The target is a RelE/ParE family toxin from a type II toxin-antitoxin system in Verrucomicrobiota, or possibly one domain of it.

Target sequence: MAKKLVISEEAESDLEDIWDYIAMDSPLKADRFIDQLFRKCLDLSELDGVGRQRNELYQGLLSLPHKKFVIFFTREKSKVNIVRILRGSRDLDPLFEDG

The starting design is an 81-residue minibinder: QPVRYAVVIEFNENGNVLSIQLENAKGTVLAALKQDDDDDVKLLRLKVRRDGDDIVVDIVLKDDGEENEQEMRVPVEKFDQ

The predicted pose of the binder on its target:
Amino acid sequence: MAKKLVISEEAESDLEDIWDYIAMDSPLKADRFIDQLFRKCLDLSELDGVGRQRNELYQGLLSLPHKKFVIFFTREKSKVNIVRILRGSRDLDPLFEDG
Amino acid sequence: QPVRYAVVIEFNENGNVLSIQLENAKGTVLAALKQDDDDDVKLLRLKVRRDGDDIVVDIVLKDDGEENEQEMRVPVEKFDQ
């Protein structure tokens, strides 16, 4: 069965920022890191119960750390919606304040 | 700036890319790239940018060890429909 990864506008911008930052050191390293992120995101569609519930930030939101980043996502059958991918040290409350 | 979109990527069970679609806020598919059923196609980079009156999705795929650049281009006016 095919699996879907839905990348929101905000998450796409996050991915671009991450690539750009790493690419300052090495475009090859940036490519590898983004591939690892995509693989991690794809795995989330198959792993029921994986991800910390973050309903205090946004109803239905899940999070999973990966290296220095946290993947914020929602999950449906065979589909993962990537909401944001942010550095783990950031203050998260302002980013989800109204939601 | 007022353009809202989502990128939808479909993968086979081996994690290789089957399609990449650009959708508006209503879920309407505005553009799509389909790949043949090839077990080795991987997505390396994806960037969405505005180029004048167009939204452009720049895509880099890795197929059989080689990087291939592809593009989807959609007029901004289509996103309001």
């Amino acid at each position: 069965m095919a699996k879907k990864l839905v990348i929101s506008e905000e998450a796409e911008s996050d991915l671009e920022d991450i690539w750009d930052y790493i690419a300052m050191d090495s475009p090859l390293k940036a490519d590898r890191f983004i591939d690892q992120l995509f693989r991690k995101c794809l795995d989330l569609s198959e792993l029921d119960g994986v991800g910390r519930q973050r309903n205090e930030l946004y109803q239905g939101l899940l999070s999973l750390p990966h290296k220095k980043f946290v993947i914020f996502f929602t999950r449906e059958k065979s589909k993962v919606n990537i909401v944001r991918i942010l550095r783990g040290s950031r203050d998260l409350d302002p980013l989800f304040e109204d939601g | 700036q007022p353009v809202r979109y989502a990128v939808v990527i479909e993968f086979n069970e081996n994690g290789n890319v089957l399609s990449i679609q650009l959708e508006n806020a209503k879920g309407t598919v505005l553009a799509a790239l389909k790949q043949d059923d090839d077990d080795d196609v991987k997505l390396l980079r994806l960037k969405v940018r505005r180029d004048g009156d167009d939204i452009v999705v720049d895509i880099v795929l890795k197929d059989d060890g080689e990087e291939n650049e592809q593009e989807m281009r959609v007029p901004v006016e289509k996103f309001d429909q």

The site includes the target's N-terminal residues M1 to K3, the strand from K4 to I7, and S8 just beyond. Neighboring helices contribute acidic E9, E12, D31 and D35, hydrophobic F38 and L42, and R39 and S45. At the start, the binder's first strand pairs with the target through the backbones of V7, I9 and F11, while its fourth strand faces the helices. All structures and outcomes here are computational predictions, evaluated at the interface, and none is a measurement.

## Round 1: A6V, E10Q

With A6V and E10Q, predicted binding is sharply reduced. Binder A6 only grazes target V6 and I7, while binder E10 rests against target A2 and K4. The variant cannot be placed with confidence, so its contacts are unknown. Extra bulk or the loss of a negative charge near the lysine could be responsible. The starting sequence remains the working design.

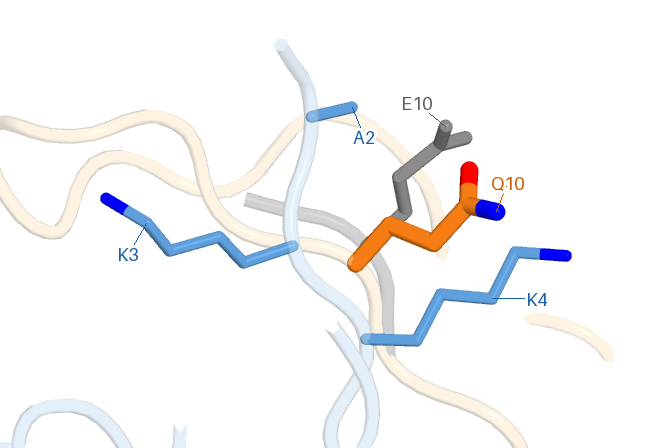
E10Q on the earlier design's pose near target A2, K3 and K4, with the old side chain gray, the new one orange and target residues blue. Only one of the repeated predictions is pictured each time, with dashes for its possible hydrogen bonds; some don't hold up in repeat predictions, and the text doesn't count them.

## Round 2: Y5F, K47R, D64N, D80F

The modelled interface improves with Y5F, K47R, D64N and D80F, and all four carry forward. Binder F5 gives up the tyrosine's hydrogen bond to target E12, but lies against E9 and E12 and forms a backbone hydrogen bond with E9. Binder position 47 moves from touching target E16 to a salt bridge with D31, a pairing well suited to arginine's long, positive side chain.

Binder V48 loses its backbone hydrogen bond to target E12, and positions 64 and 80 make no lasting contact. The new bonds plausibly explain the gain, though no substitution is isolated.

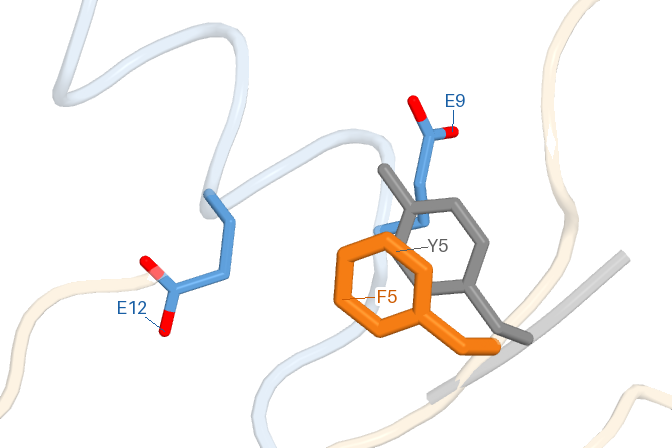
Y5F beside target E9 and E12.

## Round 3: F5Y, V8A, I9V

The combination of F5Y, V8A and I9V scores below the working design. Binder Y5 keeps the phenylalanine's contacts. Binder A8 touches target K4 instead of V6, and binder V9 retains the backbone bond to target L5 but loses the packing against it. Smaller side chains probably leave the paired strands less snugly fitted.

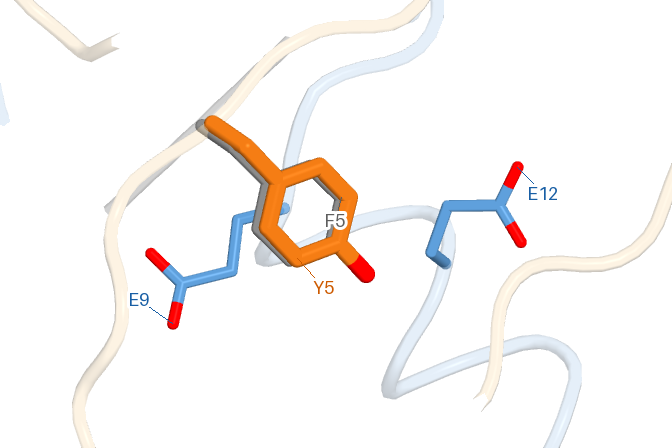
F5Y next to target E9 and E12.

## Round 4: A6L, G15L, V48Y

Together, A6L, G15L and V48Y are computed to be unfavorable. The larger residues do reach the target: binder L6 meets V6, L15 brushes R39, and Y48 covers E9 as well as E12. Binder F11 also picks up target L5. However, binder F5 loses its backbone bond to target E9, and binder L46 leaves target F38. The added bulk seems to cost more useful contacts than it brings.

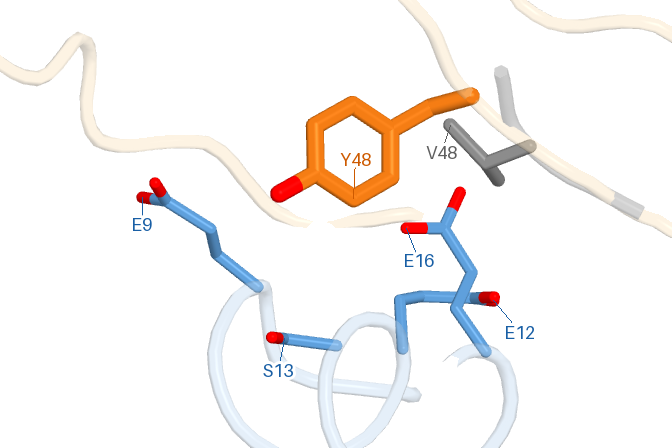
V48Y with target E9, E12, S13 and E16.

## Round 5: L43V, K78A

Predicted binding is greatly improved by L43V and K78A, and both join the working design. Binder V43 sits against target F38, as the leucine did, and binder F11 gains contact with target L5. Position 78, in the binder's helix, has no persistent contact either way.

Valine favors strands and may fit more neatly against the aromatic ring, while alanine favors helices. Either could contribute, and the small change in contacts does not account for so large a gain.

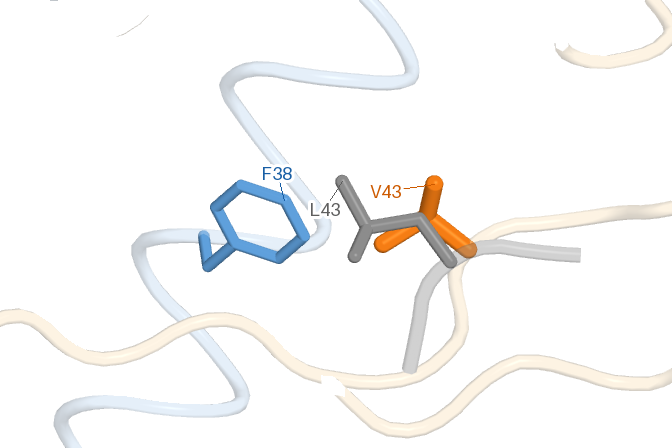
L43V against target F38.

## Round 6: R4K, F5G

R4K with F5G is predicted to impair binding severely. In the working design, binder R4 forms salt bridges with target E9 and E10, and binder F5 lies on E9 and E12 with a backbone bond to E9. No reliable pose emerges for the variant. Lysine keeps the charge, but glycine removes the ring and loosens the backbone, which may unsettle this end of the strand.

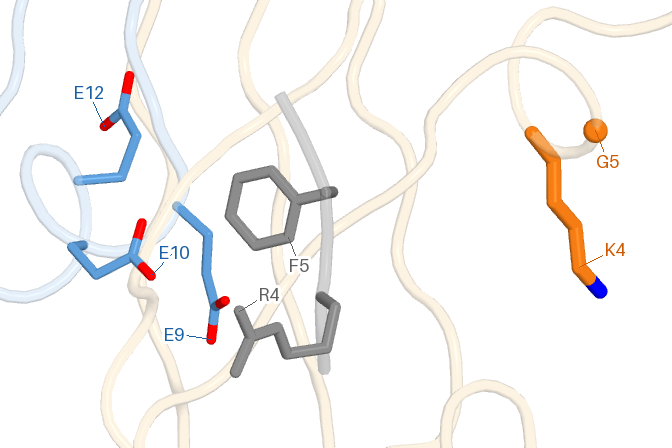
F5G and R4K on the earlier design's pose, near target E9, E10 and E12.

## Round 7: E13I, R49F

The modelled interface deteriorates markedly with E13I and R49F. Binder position 13 only skims target M1 before and after, F49 makes a faint new contact with target E16, and binder I9 stops packing against target L5. Both substitutions replace a charge with a hydrophobic group that finds little to bury against, although the contacts leave the size of the drop unexplained.

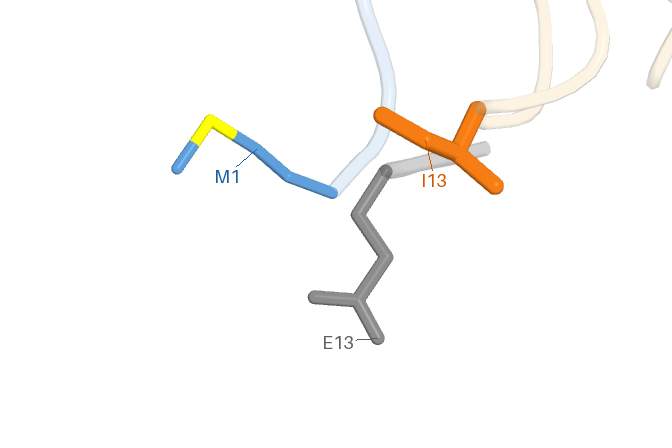
E13I near target M1.

## Round 8: Q1E, D54Y, E71Q

Q1E, D54Y and E71Q score above the working design and are kept. None of these positions holds a steady contact with the target, so the effect is presumably indirect. Binder A6 gains target S8, binder V8 gains target K4, and binder E10 forms a salt bridge with that lysine. Meanwhile, packing is lost between binder F5 and target E9, binder I9 and target L5, and binder V48 and target E12.

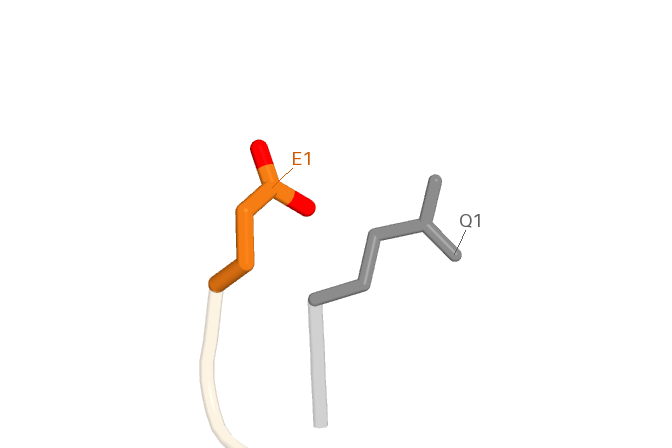
Q1E, with no target residue close enough to be drawn.

## Round 9: V43T, L46I, R47Q

Predicted binding falls steeply with V43T, L46I and R47Q. Binder V43 contacts target F38 and L42, whereas the more polar threonine only grazes D35. Binder I46 still reaches target F38. Neutral Q47 gives up the arginine's salt bridges to target D31 and D35 and lies loosely near E12 and E16.

The pose shifts, and binder E10 loses its salt bridge to target K4. Binder R45 takes over target D31, apparently without making up for the losses.

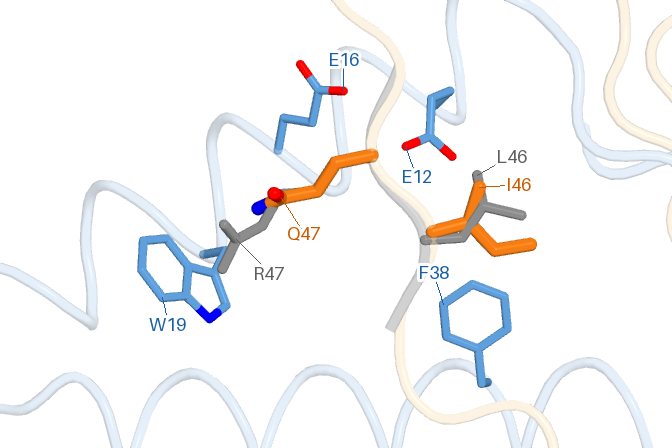
R47Q and L46I, with the old binder laid onto the new pose, among target E12, E16, W19 and F38.

## Round 10: V7E, V8P, F11H, R45W

V7E, V8P, F11H and R45W are computed to be highly unfavorable, and the model finds no dependable pose. Beforehand, binder V7 and F11 pair with the backbones of target I7 and K3, binder V8 covers target K4 and V6, and binder R45 touches target D35. Proline is a likely problem because it disrupts strands, and glutamate at binder position 7 would sit near acidic target E12. The individual effects cannot be separated.

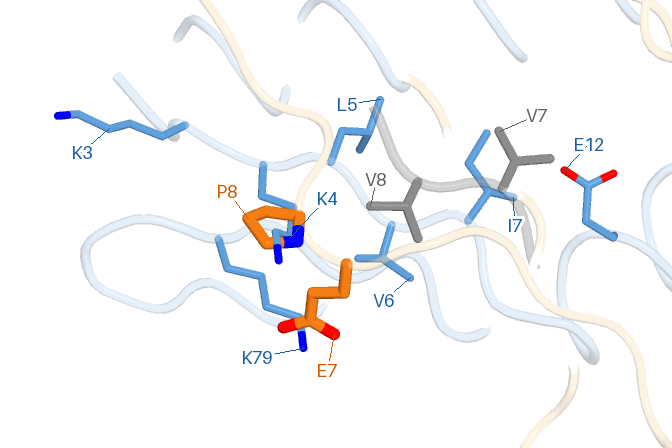
V7E and V8P on the earlier design's pose, with target K3, K4, L5, V6, I7, E12 and K79.

## Round 11: I9V, R47Q

The pair I9V and R47Q scores far below the working design. Binder V9 keeps its backbone bond to target L5 but no longer reaches F38. Binder Q47 rests on target E16, and the salt bridges to D31 and D35 are gone. The pose shifts, and binder V43 loses target L42. This suggests that both the hydrophobic and the charged grip on that helix loosen.

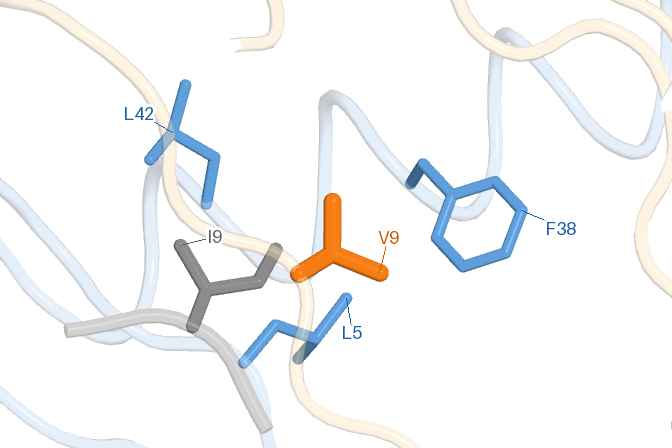
I9V among target L5, F38 and L42.

## Round 12: F5V, E10Q, G15A, L44H

With F5V, E10Q, G15A and L44H, the modelled interface deteriorates badly. Binder V5 loses the backbone bond to target E9 and only brushes the nearby residues. Binder Q10 still touches target K4 but cannot form a salt bridge, and binder R47 loses its bridge to target D35. Binder A15 makes little contact. Binder H44 does gain hydrogen bonding to target R39, which seems insufficient compensation.

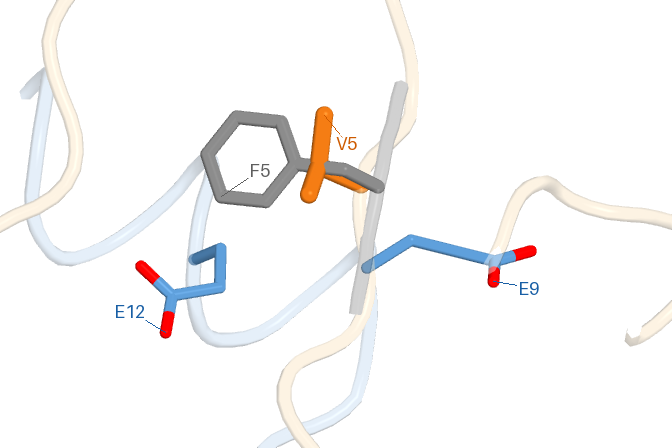
F5V near target E9 and E12.

## Round 13: F5Y, V8A, I9V, L46V

Predicted binding is much reduced by F5Y, V8A, I9V and L46V. Binder Y5 lacks the backbone bond to target E9, binder A8 loses target V6, and binder V9 loses target F38, although binder V46 still touches that ring. Target K4 switches its salt bridge from binder E10 to E23, and binder R45 forms one with target D35. As in round 3, trimming hydrophobic side chains probably leaves the interface underfilled.

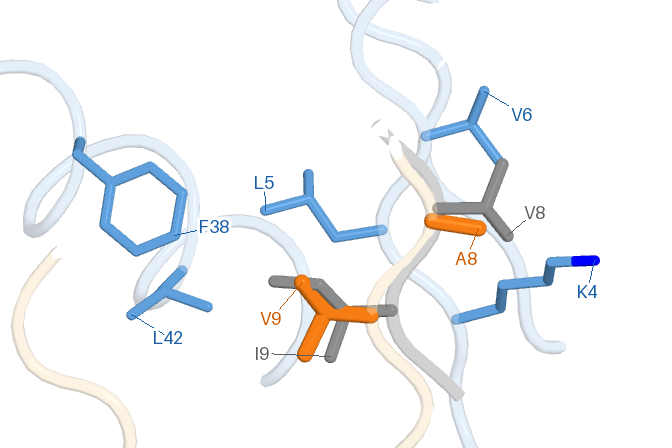
I9V and V8A with target K4, L5, V6, F38 and L42.

## Round 14: E13I, L46M

E13I and L46M are predicted to impair binding. In the current working design, binder E13 forms a salt bridge with target K3, which isoleucine cannot replace. Binder M46 leaves target F38 and only skims I7 and E12, perhaps because its flexible chain fits less well than branched leucine. The bridge from binder E10 to target K4 also disappears.

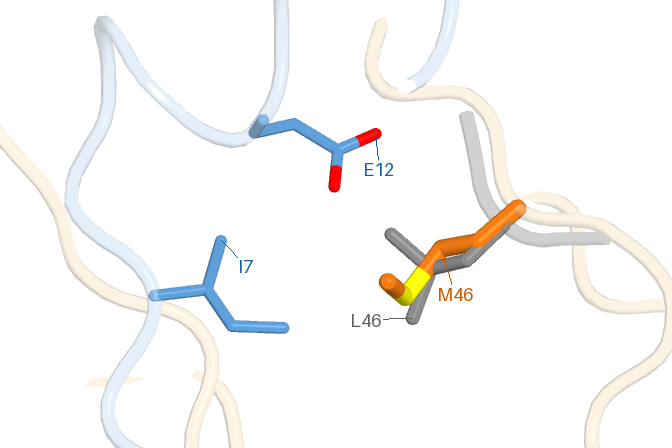
L46M near target I7 and E12, with the old binder laid onto the new pose.

## Round 15: R4E, F11M, R47V

R4E, F11M and R47V score well below the working design, by a large margin. The binder adopts a different pose in which none of the three holds a contact. Gone are binder R4 on target E9, binder F11 pairing with target K3, and binder R47 bridging target D31 and D35. Removing two positive charges and adding a negative one likely makes a poor match for these acidic surfaces.

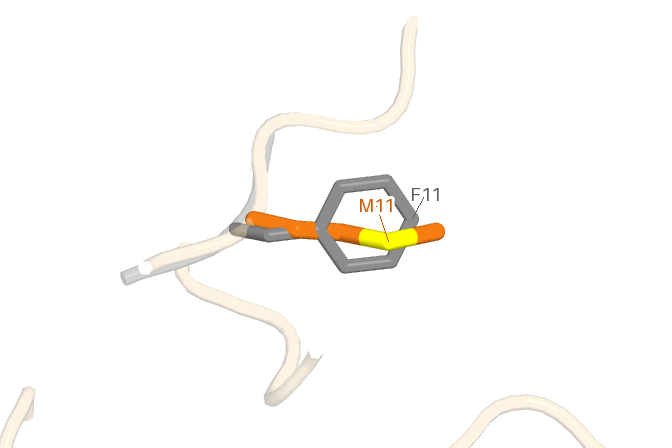
F11M, with the old binder laid onto the new pose and no target residue near enough to draw.

## Round 16: I9V, R45Q

I9V with R45Q is computed to be strongly unfavorable. Binder Q45 stays against target D35 and adds a hydrogen bond, but removes a positive charge beside that aspartate. Binder V9 again keeps its backbone bond and loses target F38, and binder A6 loses target S8. Every variant with I9V scores lower, suggesting that isoleucine's extra carbon matters, though it is never tested alone.

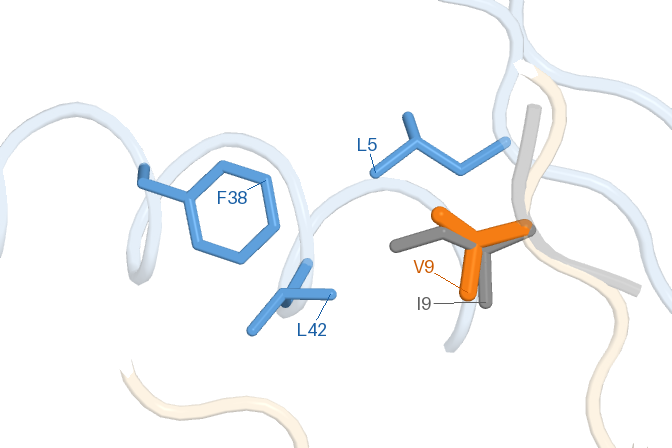
I9V beside target L5, F38 and L42.

## Round 17: F5Y, V43L, R47Q, M72L

The modelled interface deteriorates sharply with F5Y, V43L, R47Q and M72L. Binder Y5 touches target E9 without the backbone bond, and binder L43 keeps target F38 but loses L42. Binder Q47 again forfeits the bridges to target D31 and D35, while position 72 stays out of contact. As in round 9, binder R45 pairs with target D31 without rescuing the score.

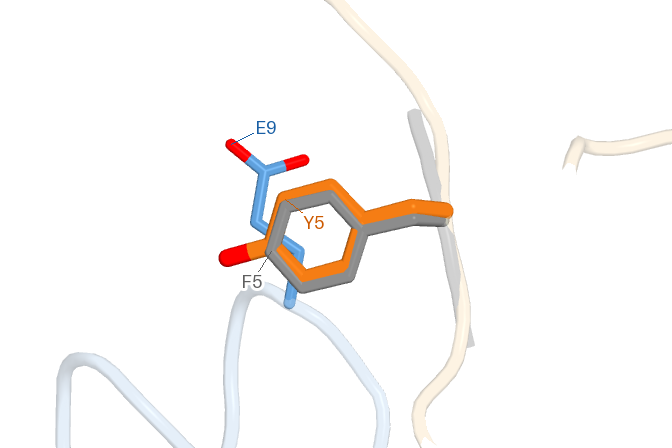
F5Y near target E9, with the old binder laid onto the new pose.

## Round 18: F5Y, V8I, V48T

Predicted binding is essentially unchanged by F5Y, V8I and V48T, and the working design stays. Binder Y5 rests on target E12 but loses the backbone bond to E9. Binder I8 keeps target V6 while losing K4, and the hydroxyl of binder T48 allows a hydrogen bond to target E12. Gains and losses may cancel. Since tyrosine is tolerated here, F5Y is unlikely to be the sole cause of the earlier drops.

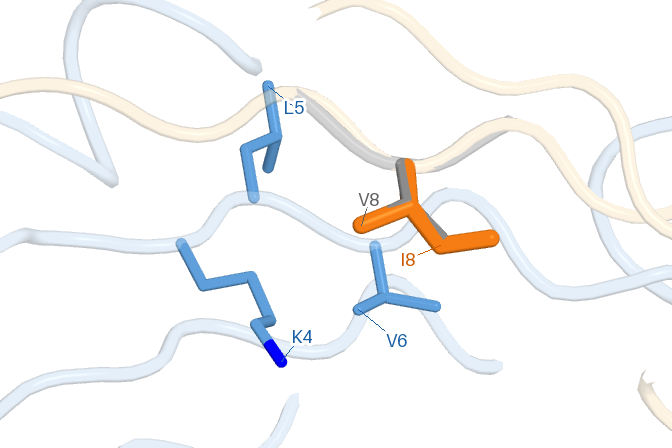
V8I with target K4, L5 and V6.

## Round 19: R4M, A6V, E10Y, R47H

R4M, A6V, E10Y and R47H are predicted to impair binding substantially. Binder M4 only brushes target E9, and binder V6 trades target S8 for target V6. Binder Y10 lies against target K4 without a salt bridge, while the shorter, mostly neutral H47 loses target D31 and D35. Lost charge pairing at both ends of the site is the likeliest explanation.

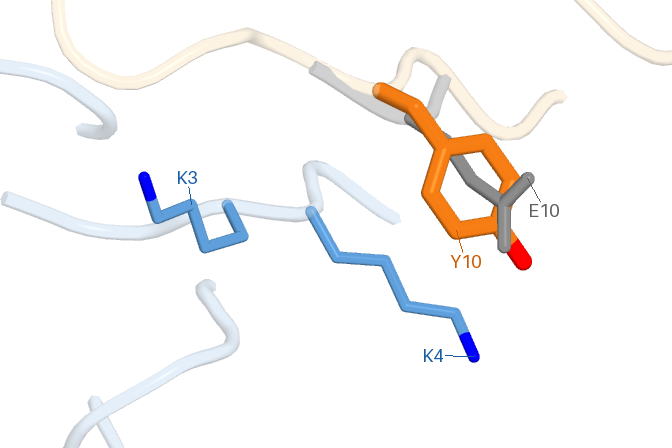
E10Y next to target K3 and K4.

## The final design

The best design is the one from round 8, carrying Q1E, Y5F, L43V, K47R, D54Y, D64N, E71Q, K78A and D80F. It scores far above the start, and its interface is predicted with confidence.

Final sequence: EPVRFAVVIEFNENGNVLSIQLENAKGTVLAALKQDDDDDVKVLRLRVRRDGDYIVVDIVLKDNGEENEQQMRVPVEAFFQ

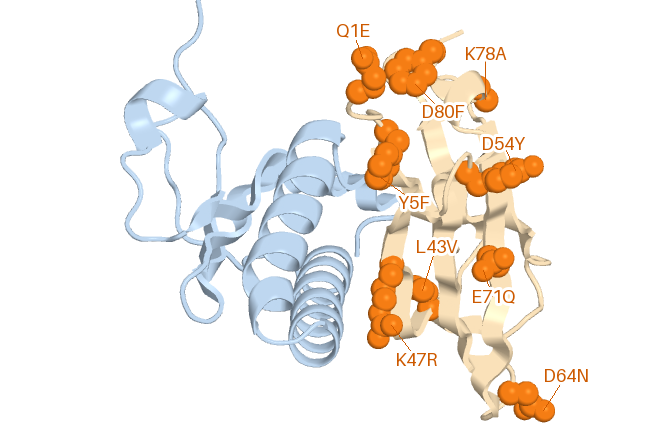
The final complex, with the target pale blue, the binder pale orange and side chains that differ from the start as orange spheres.

## What this target wants

The predictions favor a binder strand that pairs with the target's N-terminal segment, with backbone bonds from binder positions 5, 7, 9 and 11 to target E9, I7, L5 and K3. An aromatic residue suits binder position 5, and valine or isoleucine at 8 covers target V6. Binder I9, V43 and L46 supply branched hydrophobic side chains around target F38, with V43 also reaching L42.

Around that core, the predictions favor complementary charges: binder R47 against target D31 and D35, R45 near D35, R4 near E9, and binder E10 and E13 against target K4 and K3. Every variant that replaces R47 scores far lower.

Because substitutions come in groups, the cautions for single positions are inferences. The models argue against neutralizing these charges, shrinking binder positions 5, 8 or 9, enlarging A6, making position 43 polar, or putting proline into the pairing strand.